Q: The target is the bacterial Clp protease adapter ClpS: MSAMNEQDPRHQEGVAVKERPETRKPPMYQVIMHNDDYTPMEFVVGVLQVVFNKSVPVAHEIMLSVHKGGRGMCGVFPHEVAVAKMNKVHKMARANQFPLRCSVEAT

The starting binder is an antibody Fv: VH: QVQLQQPGAELVKPGASVKLSCKASGYTFTKVFMNWVKQRPGQGLEWIGNILPEDGFINYNERFKSKATLTVDTSSSTAYMQLSSLTSDDSAVYYCARTSPESHGIAYWGQGTLVTVSA VL: EIVMTQAAPSVPVTPGESVSISCRSSKSLLNVFGLTFLYWFLQRPGQSPQLLIYRVSNRDSGVPDRFSGSGSGTAFTLRISRVEAEDVGVYYCLQHLGSSYTFGAGTKLELK

Predicted structure:
Amino acid sequence: MSAMNEQDPRHQEGVAVKERPETRKPPMYQVIMHNDDYTPMEFVVGVLQVVFNKSVPVAHEIMLSVHKGGRGMCGVFPHEVAVAKMNKVHKMARANQFPLRCSVEAT
Amino acid sequence: QVQLQQPGAELVKPGASVKLSCKASGYTFTKVFMNWVKQRPGQGLEWIGNILPEDGFINYNERFKSKATLTVDTSSSTAYMQLSSLTSDDSAVYYCARTSPESHGIAYWGQGTLVTVSA
Amino acid sequence: EIVMTQAAPSVPVTPGESVSISCRSSKSLLNVFGLTFLYWFLQRPGQSPQLLIYRVSNRDSGVPDRFSGSGSGTAFTLRISRVEAEDVGVYYCLQHLGSSYTFGAGTKLELK
């Protein structure tokens, strides 16, 4: 039924179904870094600086969260950006022969 | 305890291929790079490459890219290296070895497989 | 490609002496993270290689304190004080910069 749409008279529109605003922010995702026993702490700090643009003190804080708590939050981004960041971390790590891993998780 | 089990010897003909195995135990196989190293009789060590079983990522020594193919079977915790188009230059001991946490280097070694390429 | 050079193919030694084994790289091994992954291994006759020293100067677990490593940049040294008969074998340096490992050619430690 919708009143507006489909009658092809020139002046006709159906009743609008309630729409979601087109200006809604995209769903955001967090990139989580996971602890492992084989990746040096200095490399983790370096990755956080290069990939996530963290300052040295903030990168160290996140690195300690990963080491002590098993995981650390690296940043919040739209889904495609979060995946790209995760893949860049994995590529950098593997090219330096480290098993460092991130995941993309809903906020 | 970490163990890397390799067969002791393989006798193969020139031009053939051989697939060497390295069965791992005592650690989480998927989370650690496995390395392969060549040593010809009376000569030094050459790093061939490594593989991370979790995602299959491989680093090759450029000199071995056309000779060696690294694979894993995570269900059996076994790493494999296939050597193709064998020649007498491929006669060597081949080690598998894995990294260790504190060192980030290759601290745990198998006993090696002696490959002999002979007509 | 990084070339690792161990200039001495062998070093004769009398038990109780101290010796040094040198290793040089064609490029600085100090990475952008401030780490230097330079390793020393011993391979005794008929055995698999054994890790002795990691990251220039750290002894692996169970390695006696008579083994020590030093150096930076392109020049590295393994020192063995008070050599014992069980220390004979071939010593290799190994570098890890980026996506590859490279061994030196080895230095054989022999009893006189």

Where do they meet?

A: The site on ClpS spans loops around Tyr38 and Gln97, helical residues including Glu42, Phe43 and Arg94, and Arg101 on a strand. Binder residues carry a VH or VL label and are numbered sequentially along each chain; unlabelled residues are the target's. All structures and outcomes here are computed predictions, not measurements.

Q: Does VH F33L/N59D/P101A retain less predicted affinity than the starting baseline?

A: Yes, far less. VH Leu33 loses the ring's contact with Arg94, VH Asp59 loses a hydrogen bond to that residue's backbone, and VH Ala101 no longer reaches Asp37. Reduced packing may contribute.

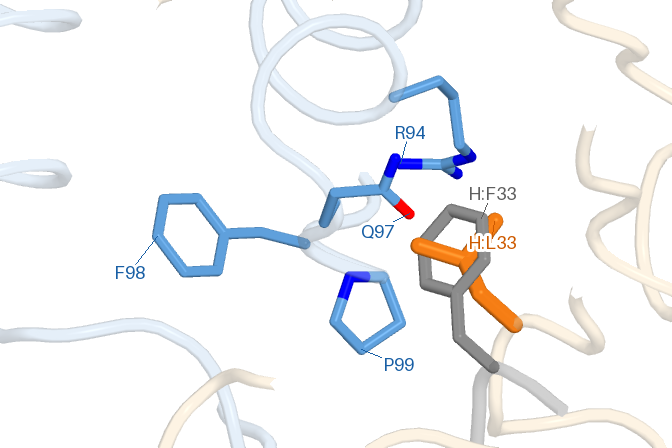
VH F33L, old side chain gray and new orange, with target Arg94, Gln97, Phe98 and Pro99 in blue. These views use one predicted model apiece and draw its polar contacts as dashes; only those that persist from model to model count as bonds in the text.

Q: How does VH E54L with VL H96R fare?

A: It fares better in prediction and becomes the baseline. VH Leu54 gives up a salt bridge to Arg101, while VH Lys31 no longer sits near that like charge. VL Arg96 keeps histidine's bond to the Asn96 backbone but loses the one to Gln97. These contacts don't clearly explain the gain.

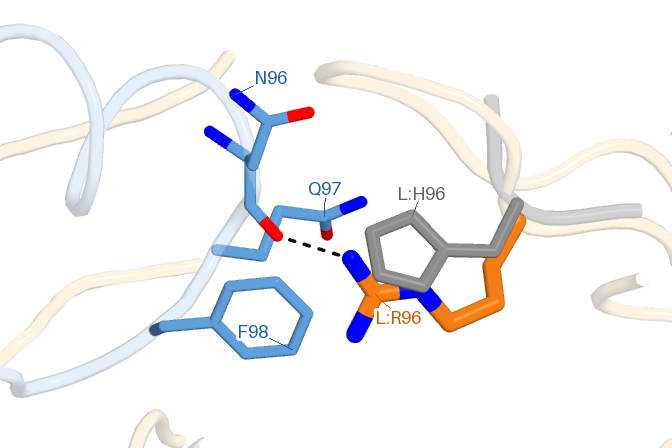
VL H96R beside target Asn96, Gln97 and Phe98.

Q: Is VH P101S with VL L35I/R96H a better binder?

A: No, it is predicted to be poorer. VH Ser101 and VL Ile35 keep their predecessors' partners, while the restored VL His96 lacks arginine's contact with Phe98. No single mutation can be blamed.

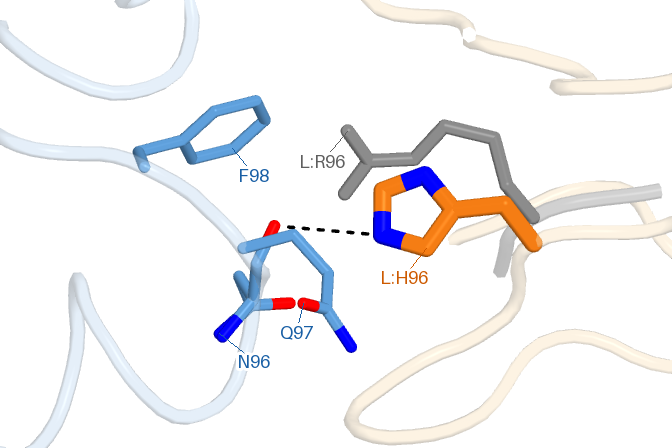
VL R96H beside target Asn96, Gln97 and Phe98.

Q: Is VH H104W with VL F33T/S99Y expected to bind worse?

A: Yes, worse. VH Trp104 lies against Tyr38 but loses histidine's hydrogen bond to its backbone. The smaller VL Thr33 no longer reaches Gly46, and the packing VL Tyr99 adds on Ala95 apparently cannot compensate.

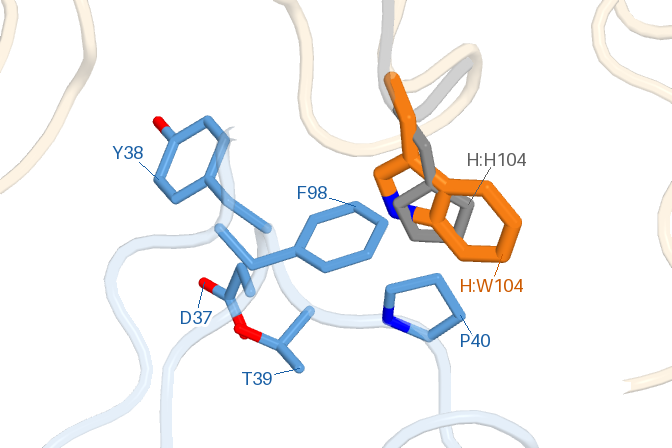
VH H104W with target Asp37, Tyr38, Thr39, Pro40 and Phe98.

Q: Does VH S103A/H104K with VL Y101N retain less predicted affinity?

A: No, it holds more and becomes the baseline. VL Asn101 hydrogen-bonds to Gln97 where tyrosine only packed, plausibly a good match between amides. VH Ala103 grazes Tyr38, and VH Lys104 gives up histidine's contacts without finding a steady partner. Elsewhere, VH Glu102 bonds to the Asp37 backbone and VL Arg96 to that of Gln97.

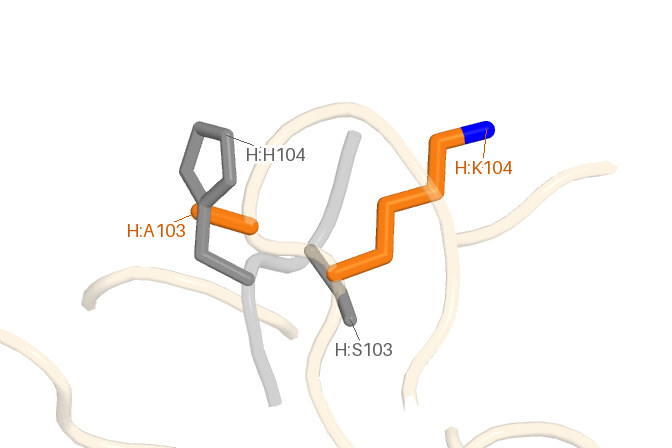
VH S103A/H104K, with the old binder overlaid on the new pose and no target residue near enough to draw.

Q: How does VH P101L with VL F33Y/L35M compare?

A: About equally in prediction, so the baseline stays. VH Leu101 leaves Tyr38, VL Tyr33 trades Glu42 for Gly46, and VL Met35 still meets Pro40 and Glu42. A new salt bridge from VL Arg55 to Glu42 may offset the lost bond from VH Arg98 to Tyr38.

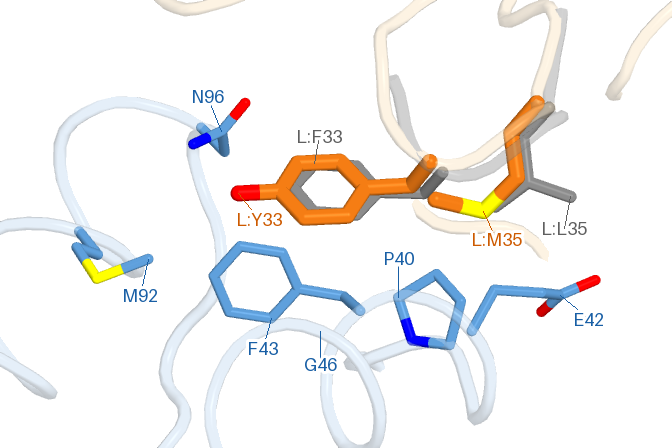
VL F33Y/L35M near target Pro40, Glu42, Phe43 and Gly46.

Q: Is VH V32L/F57I/N59L a better binder?

A: No, it is predicted to be far poorer. VH Leu32 and VH Ile57 keep their partners, but VH Leu59 rests on Gln97 instead of bonding to the Arg94 backbone. VH Phe33 also loses Arg94, and VH Arg98 its bond to Tyr38. The new shapes may unsettle their neighbours.

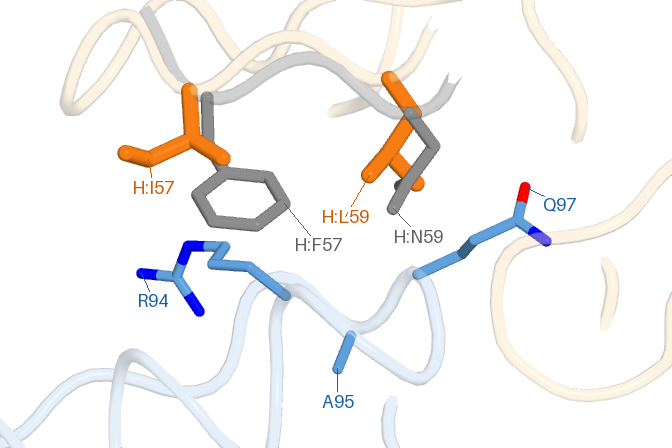
VH F57I/N59L beside target Arg94, Ala95 and Gln97.

Q: Is VH F29S/T99A with VL V32P expected to bind worse?

A: No, better, and it becomes the baseline. VH Ala99 packs against Tyr38, which threonine only brushed. The other two positions have no steady contact before or after, so any effect is probably indirect. VH Lys31 gains a bond to the Asn35 backbone, and VH Pro101 regains Asp37. Several Arg94 contacts disappear, including the VH Asn59 bond, so that bond seems dispensable.

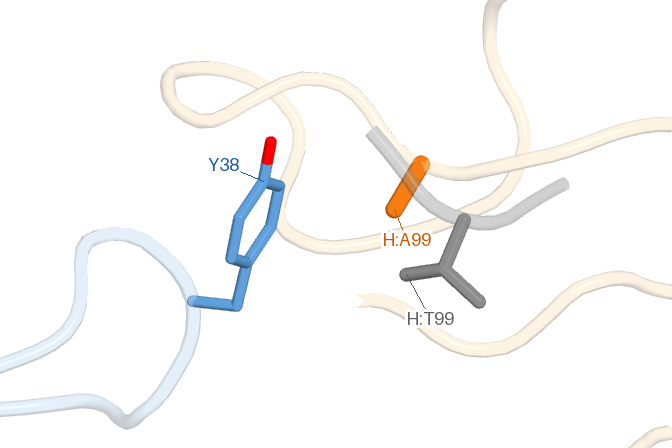
VH T99A beside target Tyr38.

Q: Does VH F33D/L52N/D55A retain less predicted affinity?

A: Yes, far less. VH Asp33 loses the packing against Gln97 and Phe98, VH Asn52 hardly reaches Pro99, and VH Ala55 touches Arg94 without the salt bridge. Small polar groups probably suit this partly hydrophobic patch poorly.

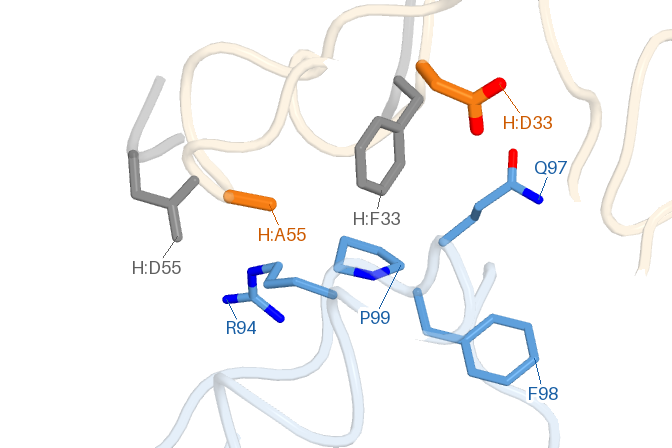
VH F33D/D55A with target Arg94, Gln97, Phe98 and Pro99.

Q: How does VH F33Y/A99P with VL P32T fare?

A: Predicted binding is about equal, and the baseline stays. VH Tyr33 keeps a ring against Gln97 and Phe98, VH Pro99 still meets Tyr38, and VL Thr32 makes no steady contact.

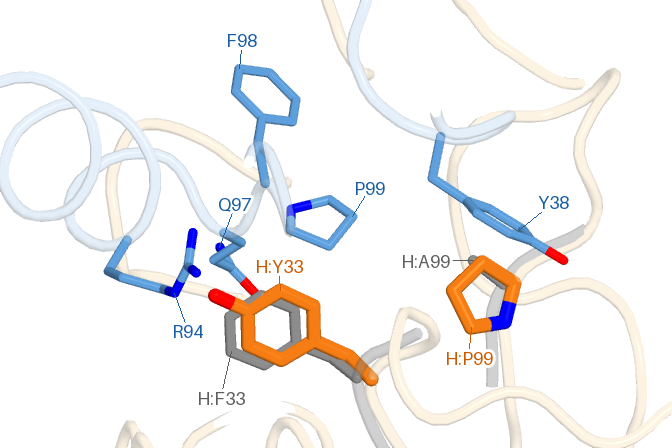
VH F33Y/A99P near target Tyr38, Gln97 and Phe98.

Q: Is VH K31M/P101D with VL N101D a better binder?

A: No, it is modelled as far poorer. VH Met31 removes a like charge near Arg101 but loses the Asn35 bond. VH Asp101 withdraws from Asp37 and Tyr38, perhaps through repulsion between aspartates. VH Lys104, which bonds to the Asp37 backbone in the baseline, lets go too. VL Asp101 keeps the Gln97 bond.

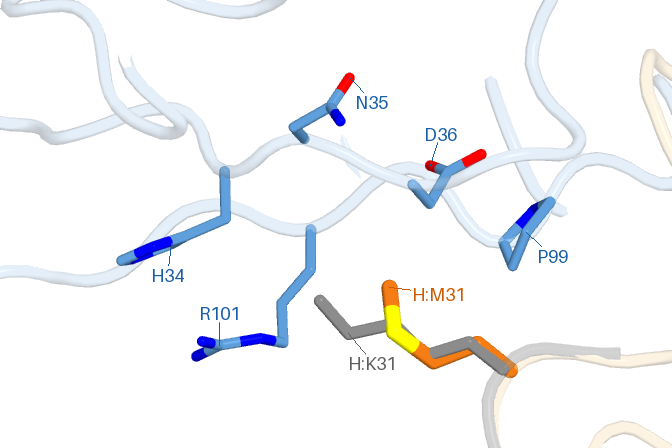
VH K31M near target Asn35, Asp36, Pro99 and Arg101.

Q: Is VH A99P with VL R96H/G98N expected to bind worse?

A: No, it is about equivalent and isn't kept. VH Pro99 holds Tyr38, VL His96 still engages Asn96, Gln97 and Phe98, and VL Asn98 preserves a Gln97 bond made through its own backbone. Arginine therefore seems inessential here.

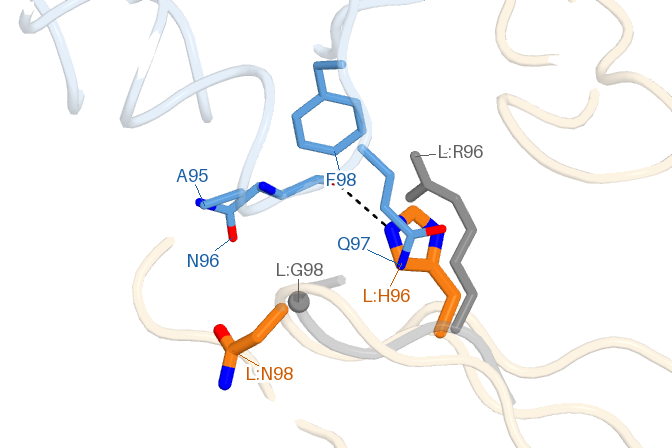
VL R96H/G98N with target Ala95, Asn96, Gln97 and Phe98.

Q: Does VH Y27F with VL L35V retain less predicted affinity?

A: No, about the same, leaving the baseline unchanged. Either ring at VH position 27 only skims Tyr38. The shorter VL Val35 keeps Glu42 and loses Pro40, at little apparent cost.

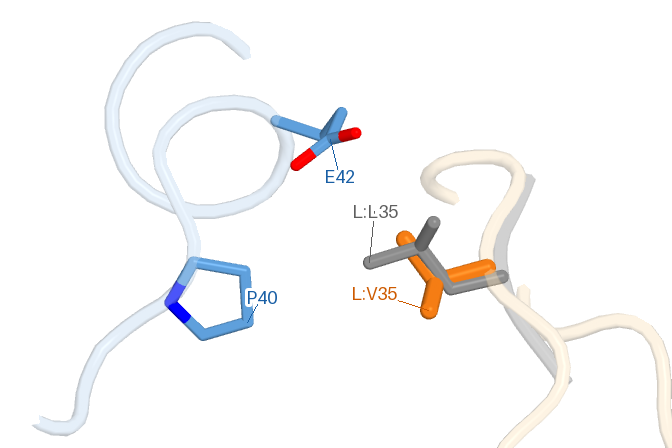
VL L35V beside target Pro40 and Glu42.

Q: How does VH F33Y with VL L35S/F37L compare?

A: The prediction is about level, so this step isn't kept. VH Tyr33 adds a hydrogen bond to the Phe98 backbone, VL Ser35 exchanges packing for a bond to Glu42, and VL Leu37 still touches Phe98. Extra hydrogen bonds need not bring a net gain.

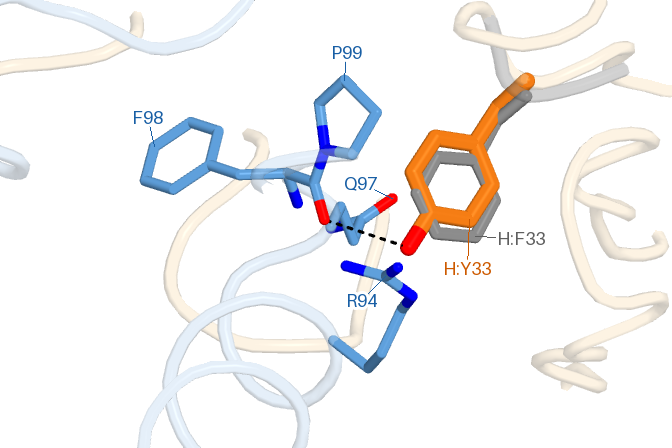
VH F33Y with target Arg94, Gln97, Phe98 and Pro99.

Q: Is VH S100F/P101Y with VL F33R a better binder?

A: No, it is predicted to be far poorer. VH Phe100 finds no steady partner, VH Tyr101 loses Asp37, and VL Arg33 bonds to the Glu42 backbone but leaves Phe43. VH Ala99 loses Tyr38 and VH Lys104 its Asp37 bond, suggesting that the added bulk displaces CDR-H3.

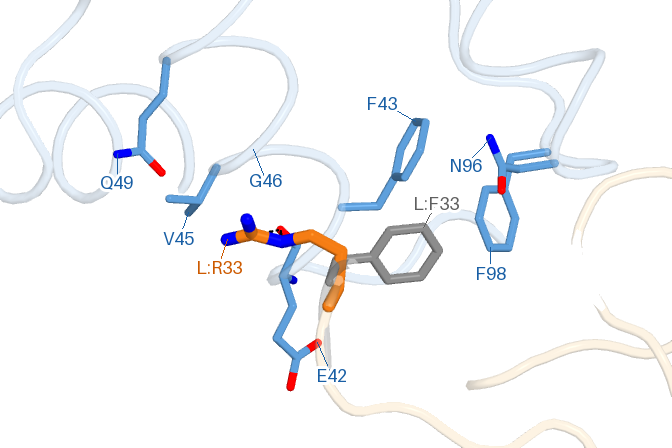
VL F33R near target Glu42, Phe43 and Gly46.

Q: Which design is best overall?

A: The one carrying VH F29S/E54L/T99A/S103A/H104K and VL V32P/H96R/Y101N. Its interface is confidently modelled, and it is predicted to bind far better than the start.

Its sequence is: VH: QVQLQQPGAELVKPGASVKLSCKASGYTSTKVFMNWVKQRPGQGLEWIGNILPLDGFINYNERFKSKATLTVDTSSSTAYMQLSSLTSDDSAVYYCARASPEAKGIAYWGQGTLVTVSA VL: EIVMTQAAPSVPVTPGESVSISCRSSKSLLNPFGLTFLYWFLQRPGQSPQLLIYRVSNRDSGVPDRFSGSGSGTAFTLRISRVEAEDVGVYYCLQRLGSSNTFGAGTKLELK

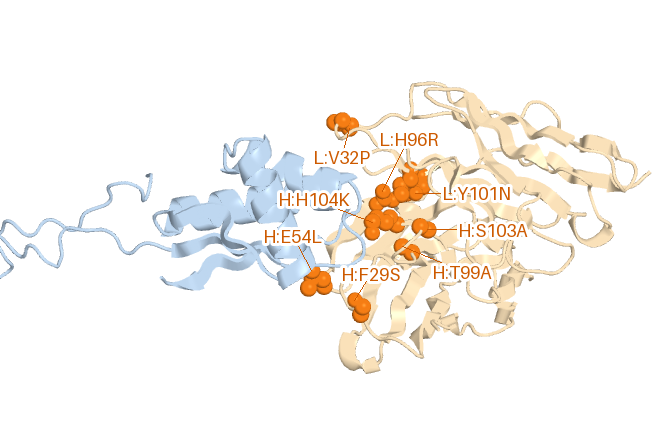
The final complex, with ClpS pale blue, the binder pale orange and side chains that differ from the start as orange spheres.

Q: What does this target want from a binder?

A: Mutations came in groups, so single-position preferences are inferences. The predictions favor hydrogen-bonding partners around Gln97, such as VH Asn50 and VL Asn101, with arginine or, in some settings, histidine at VL position 96. They favor an aromatic ring at VH position 33 against Gln97 and Phe98. Arg94 is met by hydrophobic VH Leu52 and VH Phe57 and by acidic VH Asp55.

Around Asp37 and Tyr38, they favor compact VH Ala99 and VH Pro101, with VH Lys104 reaching the target backbone. A ring at VL position 33 suits Phe43, while VL position 35 appears tolerant. They disfavor combinations that strip the rings from VH positions 33 and 57, place an acid beside Asp37, or crowd VH positions 100 and 101 with aromatics.